# A minibinder along a strand of ApaG

The target is ApaG, a small bacterial protein. Its site centres on a β-strand with an available backbone edge, flanked by loops and neighbouring strands. Every structure and every verdict on binding here comes from calculation, and none from experiment.

Target sequence: MLEKSVTQGIEVEVESFFVPEQSDKNHSRYFFSYRVRISNTSRIPVQLVARSWVITDGHGRTESVEGAGVIGQQPKLRPGEVFEYESFCPLETPTGTMRGSYQMLCLESGDNFQAEIPSFFLVEPSSFH

Starting binder, a 63-residue minibinder: RRRVVTVAFHADDARAQERIRRLEGQGWRVVRTERLSEDTARYELERGDEVIILIVQYEMPPP

Co-folded model of the target and the binder:
């Protein structure tokens, strides 16, 4: 399922996948991947500087993850440009959620804003029964 | 007028080359290859006035 948010013309689309070959149900290890597509539909060049995630597992336990950039990159996006990346999230439960934001730098003004990352589910397929 | 899409992903070299071969089969052409670090490579591909940049991260990224 594809989720989408737009903040100040920055579109963030996210899709998640269960990764069975890196999972081990017998040891409560549920490995998920997610793909993020970030599109600059504004007229202002921006740079993704940092990320902030809140990860919630199926027991309601939360973890915060913050760091510079994404996948080792701080992409600059001119108007009309797109950056897509893939990353991973291990859980101890077959379901959970992720949400967060990216810190964006307006390259011409020096102002910052937070681009919303839409909330999305991490779901192992057998949990749909 | 150039439209640029950058795609960053975790892969080993064999999987990265397979992805590049699929793009070449769709008409893309590698125009630049660059090793950014021990763990990161960059490939620039063009098709007409379209540009795709692949950033291959060889180490598993954090969330």
């Amino acid at each position: 399922m594809l989720e989408k948010s737009v903040t100040q013309g920055i579109e963030v689309e996210v899709e998640s996948f269960f990764v069975p070959e890196q999972s081990d149900k017998n040891h409560s290890r549920y490995f998920f991947s997610y793909r993020v597509r970030i599109s600059n539909t504004s007229r202002i060049p921006v740079q993704l500087v940092a990320r902030s995630w809140v990860i919630t597992d199926g027991h309601g336990r939360t973890e915060s993850v913050e760091g510079a950039g994404v996948i080792g990159q701080q992409p600059k996006l001119r108007p009309g440009e797109v950056f897509e990346y893939e990353s991973f999230c291990p859980l101890e439960t077959p379901t959970g959620t992720m949400r967060g934001s990216y810190q964006m730098l307006c390259l011409e003004s020096g102002d910052n804003f937070q681009a919303e990352i839409p909330s999305f589910f991490l779901v192992e397929p057998s949990s749909f029964h | 007028r150039r439209r640029v899409v950058t795609v960053a992903f975790h892969a080993d070299d064999a999987r990265a080359q397979e992805r590049i071969r699929r793009l070449e089969g769709q008409g893309w052409r590698v125009v630049r290859t660059e090793r950014l670090s021990e763990d990161t490579a960059r490939y620039e591909l063009e098709r007409g006035d379209e540009v795709i940049i692949l950033i291959v991260q060889y180490e598993m990224p954090p969330p």

The binder's first strand pairs with the target's, with binder V4, T6 and A8 making backbone hydrogen bonds to target V82, E84 and E86. The binder's helix lends R19 to a salt bridge with target E86, and its tail, M60 to P63, lies by target F88, S87 and R51. Mutations are always in the binder, and each mutant is compared with the template, the best design up to that point.

## The paired strand and the tail

T6V/F9Y/R19I is predicted to bind far worse. In the template, binder T6 pairs with target V82 and E84 and rests against F83, while binder F9 and R19 both meet target E86. The mutant has no reliable docked structure to inspect. Isoleucine cannot form the salt bridge, but any of the three mutations could be responsible.

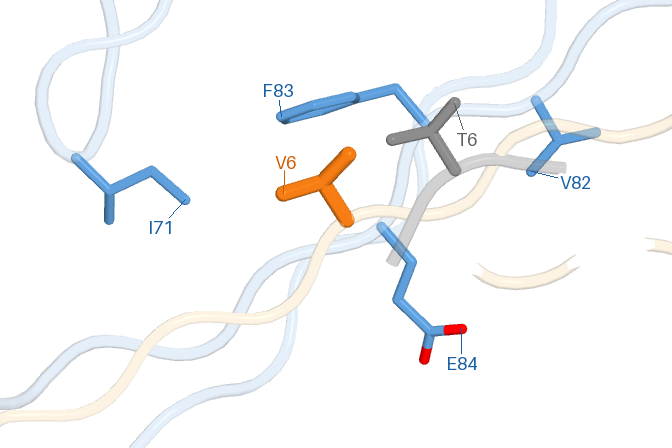
T6V beside target I71, V82, F83 and E84, with the old side chain gray, the new one orange and the target's residues blue. The close-ups each come from a single predicted structure, whose polar contacts are dashed; only those that persist from model to model count as bonds in the text.

With T6N/H10L/M60F, predicted affinity falls sharply. Again the binder cannot be placed with confidence. Asparagine suits a β-strand less well than threonine, and the other mutations alter two residues that lay against target F88, so both the pairing and the packing may suffer.

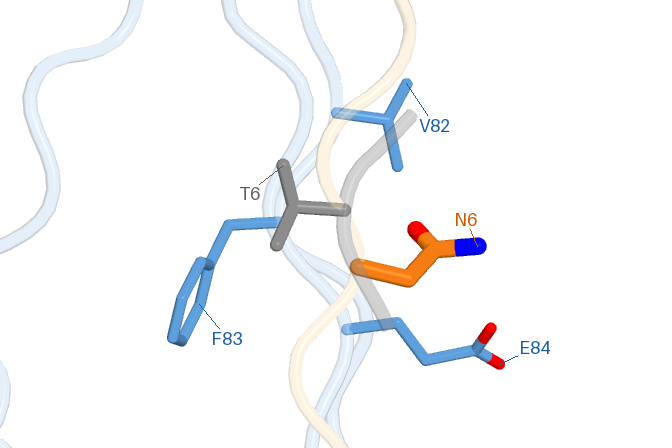
T6N with target V82, F83 and E84.

V5Y/I55L/P63Q is inferior by the score. Binder Y5 keeps valine's contact with target V82 and adds hydrogen bonds to target R37 and E84, and binder L55 still meets target Q73. In the tail, Q63 retains the backbone hydrogen bond to target R51 but gives up proline's packing on target I55. Binder A8 also loses target F83, and binder P61 loses target S87. The lost packing may outweigh the new hydrogen bonds.

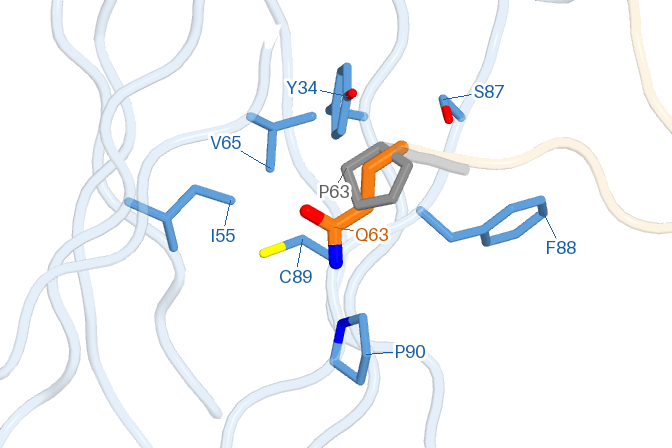
P63Q among target Y34, I55, V65, F88 and C89.

The modelled interface deteriorates with V4L/V7Y/T40L. Binder L4 and Y7 touch target E81 and E84 just as the valines did, and binder position 40 still only grazes target Q73. The extra bulk finds no new partner, while the salt bridge from binder R19 to target E86 disappears, which may account for the decline.

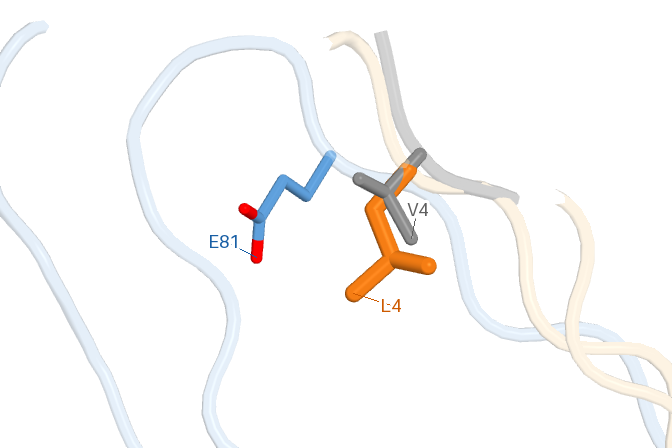
V4L next to target E81.

Q57M/P62K/P63A is far inferior by the score. Binder M57 keeps the contact with target I71, but the tail lets go. K62 lacks proline's backbone hydrogen bond to target S87, and A63 merely brushes target R51, with no packing on target I55. A lysine so near R51 is plausibly repelled, and alanine offers less surface than proline.

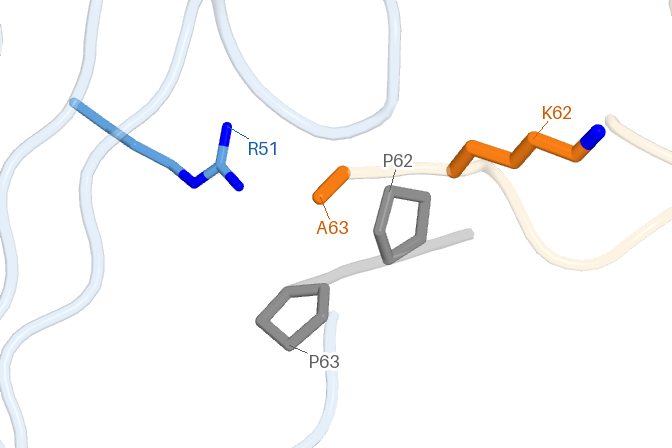
P63A and P62K near target R51, with the old binder laid onto the new pose.

## The middle of the paired strand

A8V/R19F brings a large fall in predicted affinity. No dependable complex emerges. Binder A8 had its methyl group against target I71 and F83 and its backbone bonded to target E84 and E86, so a branched side chain might push the strands apart. Phenylalanine at binder position 19 also removes the charge facing target E86.

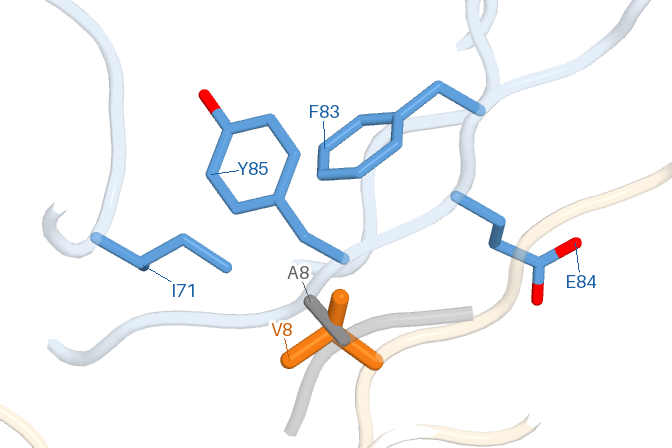
A8V with target I71, F83, E84 and Y85.

A8V/F9M/P63A is also predicted to bind far worse. The binder again has no trustworthy placement, this time with its R19 intact. That adds to the suspicion about valine at position 8, although replacing the binder's F9 ring beside target E86 and its terminal proline could contribute.

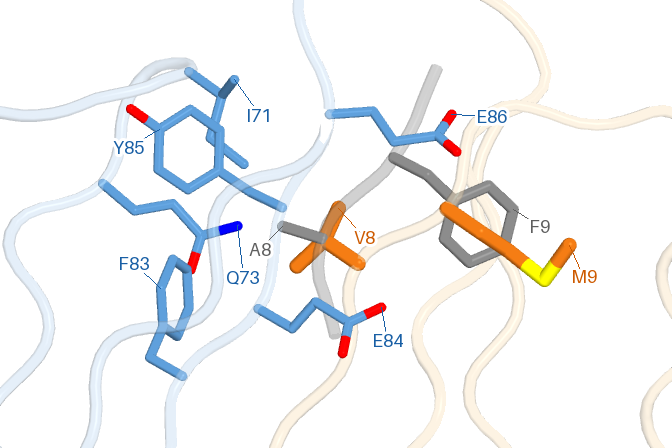
A8V and F9M near target I71, F83, E84 and E86.

## The flanks at target R51 and R37

With L36E/P62E, the modelled interface improves. Binder E62 keeps the backbone hydrogen bond to target S87 and adds a salt bridge to target R51. Binder E36 just reaches target Q73, where leucine had no stable contact, and binder V7 leaves target E84. The new charge pair is the likeliest source of the gain, though it is not tested alone. This mutant becomes the template.

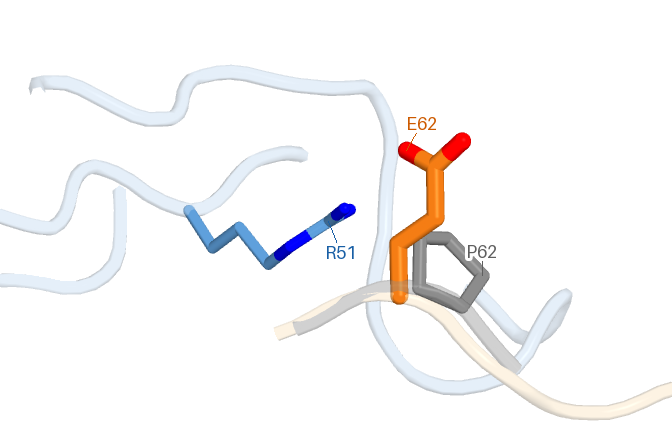
P62E beside target R51.

Predicted affinity rises with R3K/V5Y/H10P. Binder Y5 again hydrogen-bonds to target R37 and E84 while covering V82, a good use of a ring tipped with a hydroxyl. Binder P10 packs against target E86 as well as F88, and K3 settles onto target G80, which arginine only grazed. Binder R2 gains a backbone hydrogen bond to target R78 and binder V7 regains target E84, although binder V4 loses its pairing with target V82 and binder R1 approaches the like-charged R78. Since V5Y also appeared in an inferior mutant, its companions or the changed template evidently matter. All three mutations are carried forward.

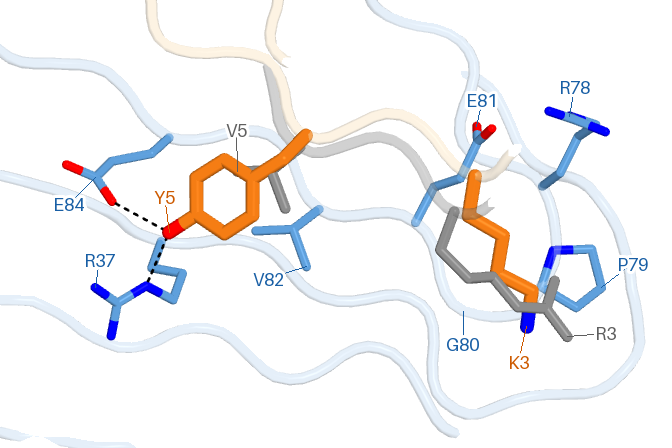
V5Y and R3K near target R37, R78, G80, V82 and E84.

R2Q/Y5L/A8R is far inferior by the score. It yields no credible docking. Leucine cannot make the side-chain hydrogen bonds of binder Y5, and arginine puts a long, charged side chain where alanine fitted against target I71 and F83. Whether binder Q2 could keep the backbone bond to target R78 is unknown.

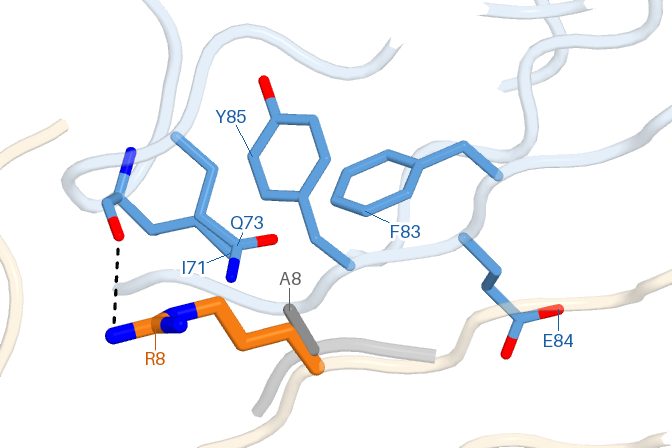
A8R with target I71, Q73, F83 and Y85.

## The tail and the helix

The modelled interface deteriorates greatly with I55V/P61D. Binder V55 still touches target Q73, but D61 holds nothing steadily, whereas proline packed against target S87 and F88. Binder M60 trades target F31 for S87, and binder R2 loses its bond to target R78. Proline probably both stiffens the tail and supplies a nonpolar surface for F88, and aspartate does neither.

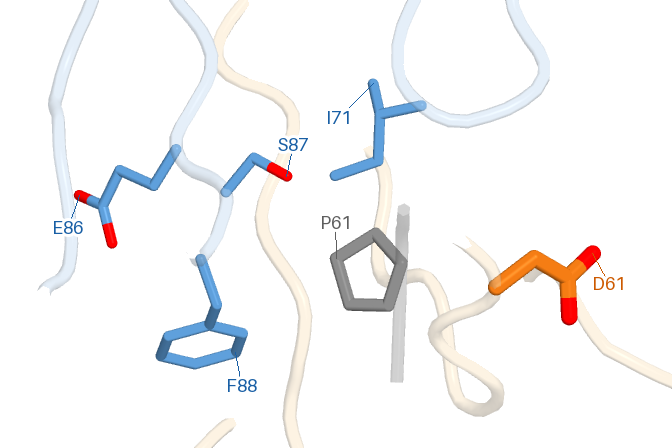
P61D near target I71, E86, S87 and F88.

P10Y/T40L/P63M is predicted to bind much worse. Binder M63 actually reaches further than proline, adding target V65, F88, C89 and P90, and binder L40 remains marginal. Binder Y10, however, abandons target E86 and F88 and only skims I71. Binder Q57 loses target I71, and binder P61 moves from target S87 to I71. Despite restored pairing at binder V4 and a salt bridge from binder R19 to target E84, the disturbance around position 10 may dominate.

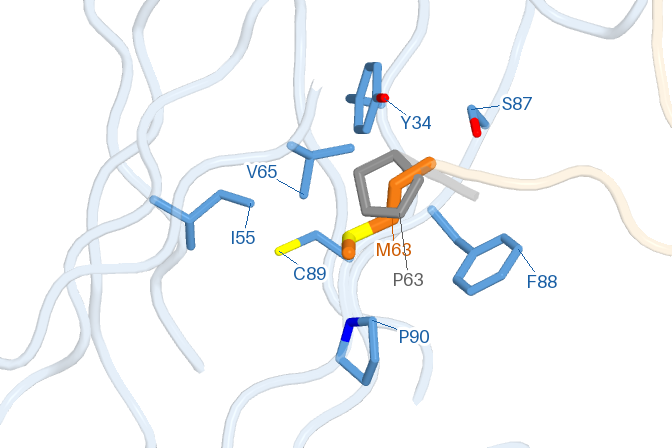
P63M among target I55, V65, F88, C89 and P90.

With R19H/E62R, predicted affinity drops steeply. Both mutations remove a salt bridge: binder H19 no longer holds target E86, and binder R62 keeps only the backbone bond to target S87, placing positive charge near target R51. Binder A8 also shifts from target F83 to Y85, and binder F9 leaves target E86. The result fits a preference for matched charges at both places, without separating them.

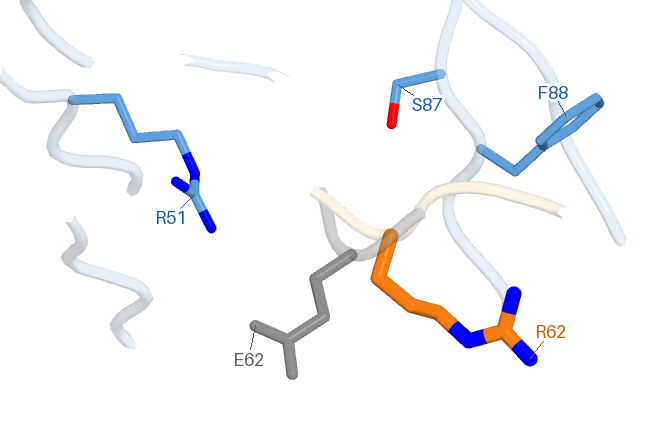
E62R with target R51, S87 and F88.

## Around the edge of the interface

A11G/Q26R/A41T is superior by the score. None of these binder positions has a stable target contact, before or after. The visible gain is a hydrogen bond from binder E36 to target Q73. A subtle adjustment of the binder's fold could be responsible, but the contacts offer no direct explanation. This mutant is the new template.

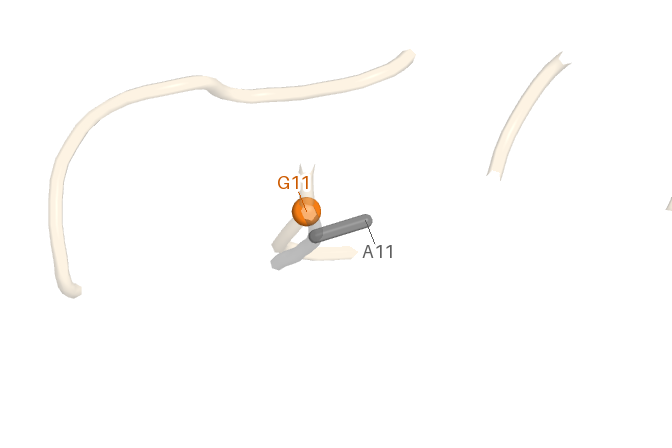
A11G, with no target residue close enough to be drawn.

## Packing near target F88, I71 and F83

I55A/P61G/P63H is predicted to bind far worse. Binder H63 makes backbone hydrogen bonds to target R51, W53, S87 and F88 and adds packing on V65. But binder G61 swaps proline's packing for a backbone bond to target S87, and binder E62 loses both that bond and its salt bridge to target R51. Binder A55 hardly reaches target Q73, and binder E36 loses its bond there. The tail seems to rearrange, with the new bonds failing to repay what is lost.

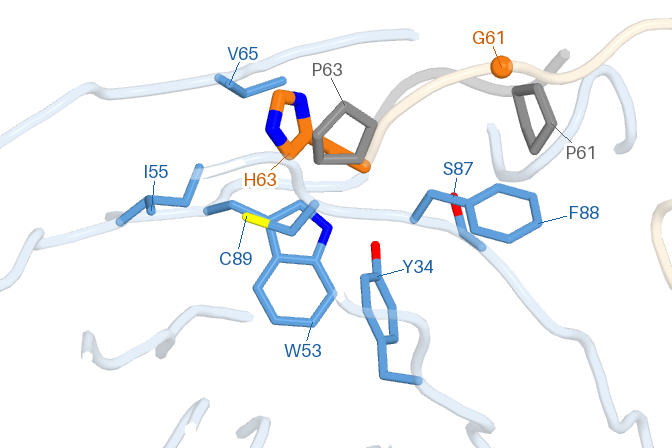
P63H and P61G near target W53, I55, V65, S87, F88 and C89.

Predicted affinity falls with F9Y/P10N/Q57F. Binder N10 stays on target F88 and makes a backbone hydrogen bond to E86, and binder F57 packs on target I71 as glutamine did. Binder Y9, though, scarcely touches target E86, binder R19 loses its salt bridge, and binder A8 moves from target I71 and F83 to Y85. This suggests the paired strand is less well seated.

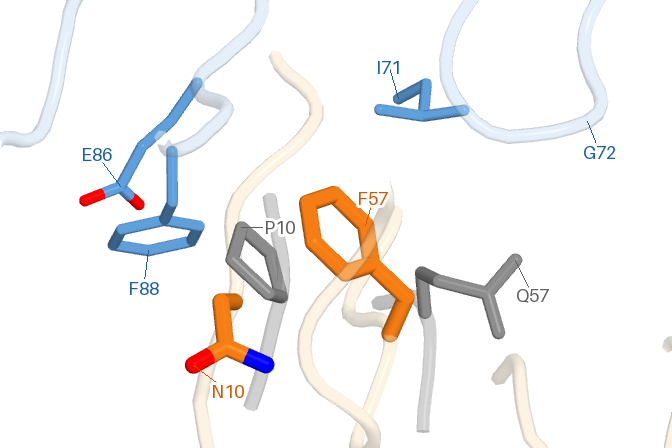
P10N and Q57F with target I71, G72, E86 and F88.

R1E/K3F/A8T is far inferior by the score. Glutamate at binder position 1 should relieve the repulsion from target R78, yet no convincing complex results. Binder K3 had lain against target P79 and G80, hydrogen-bonded to the P79 backbone, and phenylalanine has no side-chain donor. Threonine once more enlarges binder position 8, a feature shared by every mutant tried there.

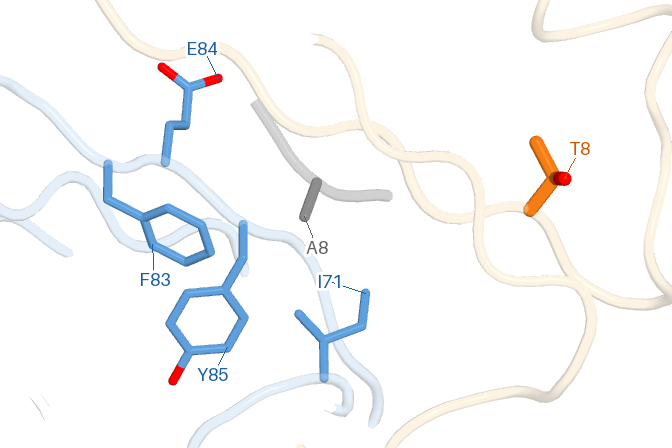
A8T near target I71, F83, E84 and Y85, with the mutant laid onto the earlier design's pose.

The modelled interface deteriorates markedly with T6Q/F9L/E36L. Binder Q6 preserves the strand pairing and the contact with target F83, and even adds a hydrogen bond to the backbone of target K76. However, binder L9 only brushes target I71 and E86, L36 cannot hydrogen-bond to target Q73, and binder R2 and K3 lose their hydrogen bonds to target R78 and P79. These scattered losses probably outweigh the gain.

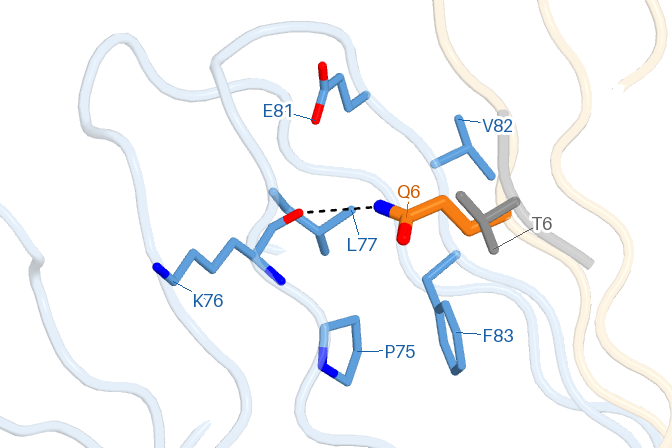
T6Q among target P75, K76, L77, V82 and F83.

## What ApaG asks of a binder

The best design carries R3K/V5Y/H10P/A11G/Q26R/L36E/A41T/P62E. It is predicted to bind far better than the starting binder, with a confidently modelled interface.

Its sequence: RRKVYTVAFPGDDARAQERIRRLEGRGWRVVRTERESEDTTRYELERGDEVIILIVQYEMPEP

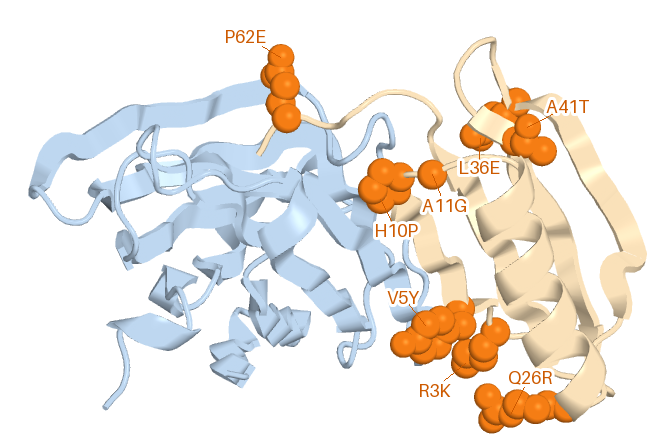
The whole final complex, with the target pale blue, the binder pale orange and the side chains that differ from the start as orange spheres.

Because mutations always came in groups, preferences at single positions are inferences. The predictions favor a strand whose positions 4, 6 and 8 pair with target V82, E84 and E86. Along it, they favor threonine at 6 and alanine at 8, both against target F83, with tyrosine at 5 reaching target R37 and E84, phenylalanine at 9 on target E86 and proline at 10 by target F88.

Around the strand, they favor complementary polar groups: binder R15 and R19 facing target E86, binder E62 facing target R51, binder E36 bonding to target Q73, and binder K3 at the target P79 backbone. In the tail, they favor M60 and P61 against target F88 and a compact P63 against target I55 and C89.

The predictions disfavor anything larger than alanine at binder position 8, positive charge at 62, loss of the arginine at 19 and replacement of the prolines at 61 and 63. Extra contacts at the tip of the tail do not pay in these models when the strand or the rest of the tail loses its hold.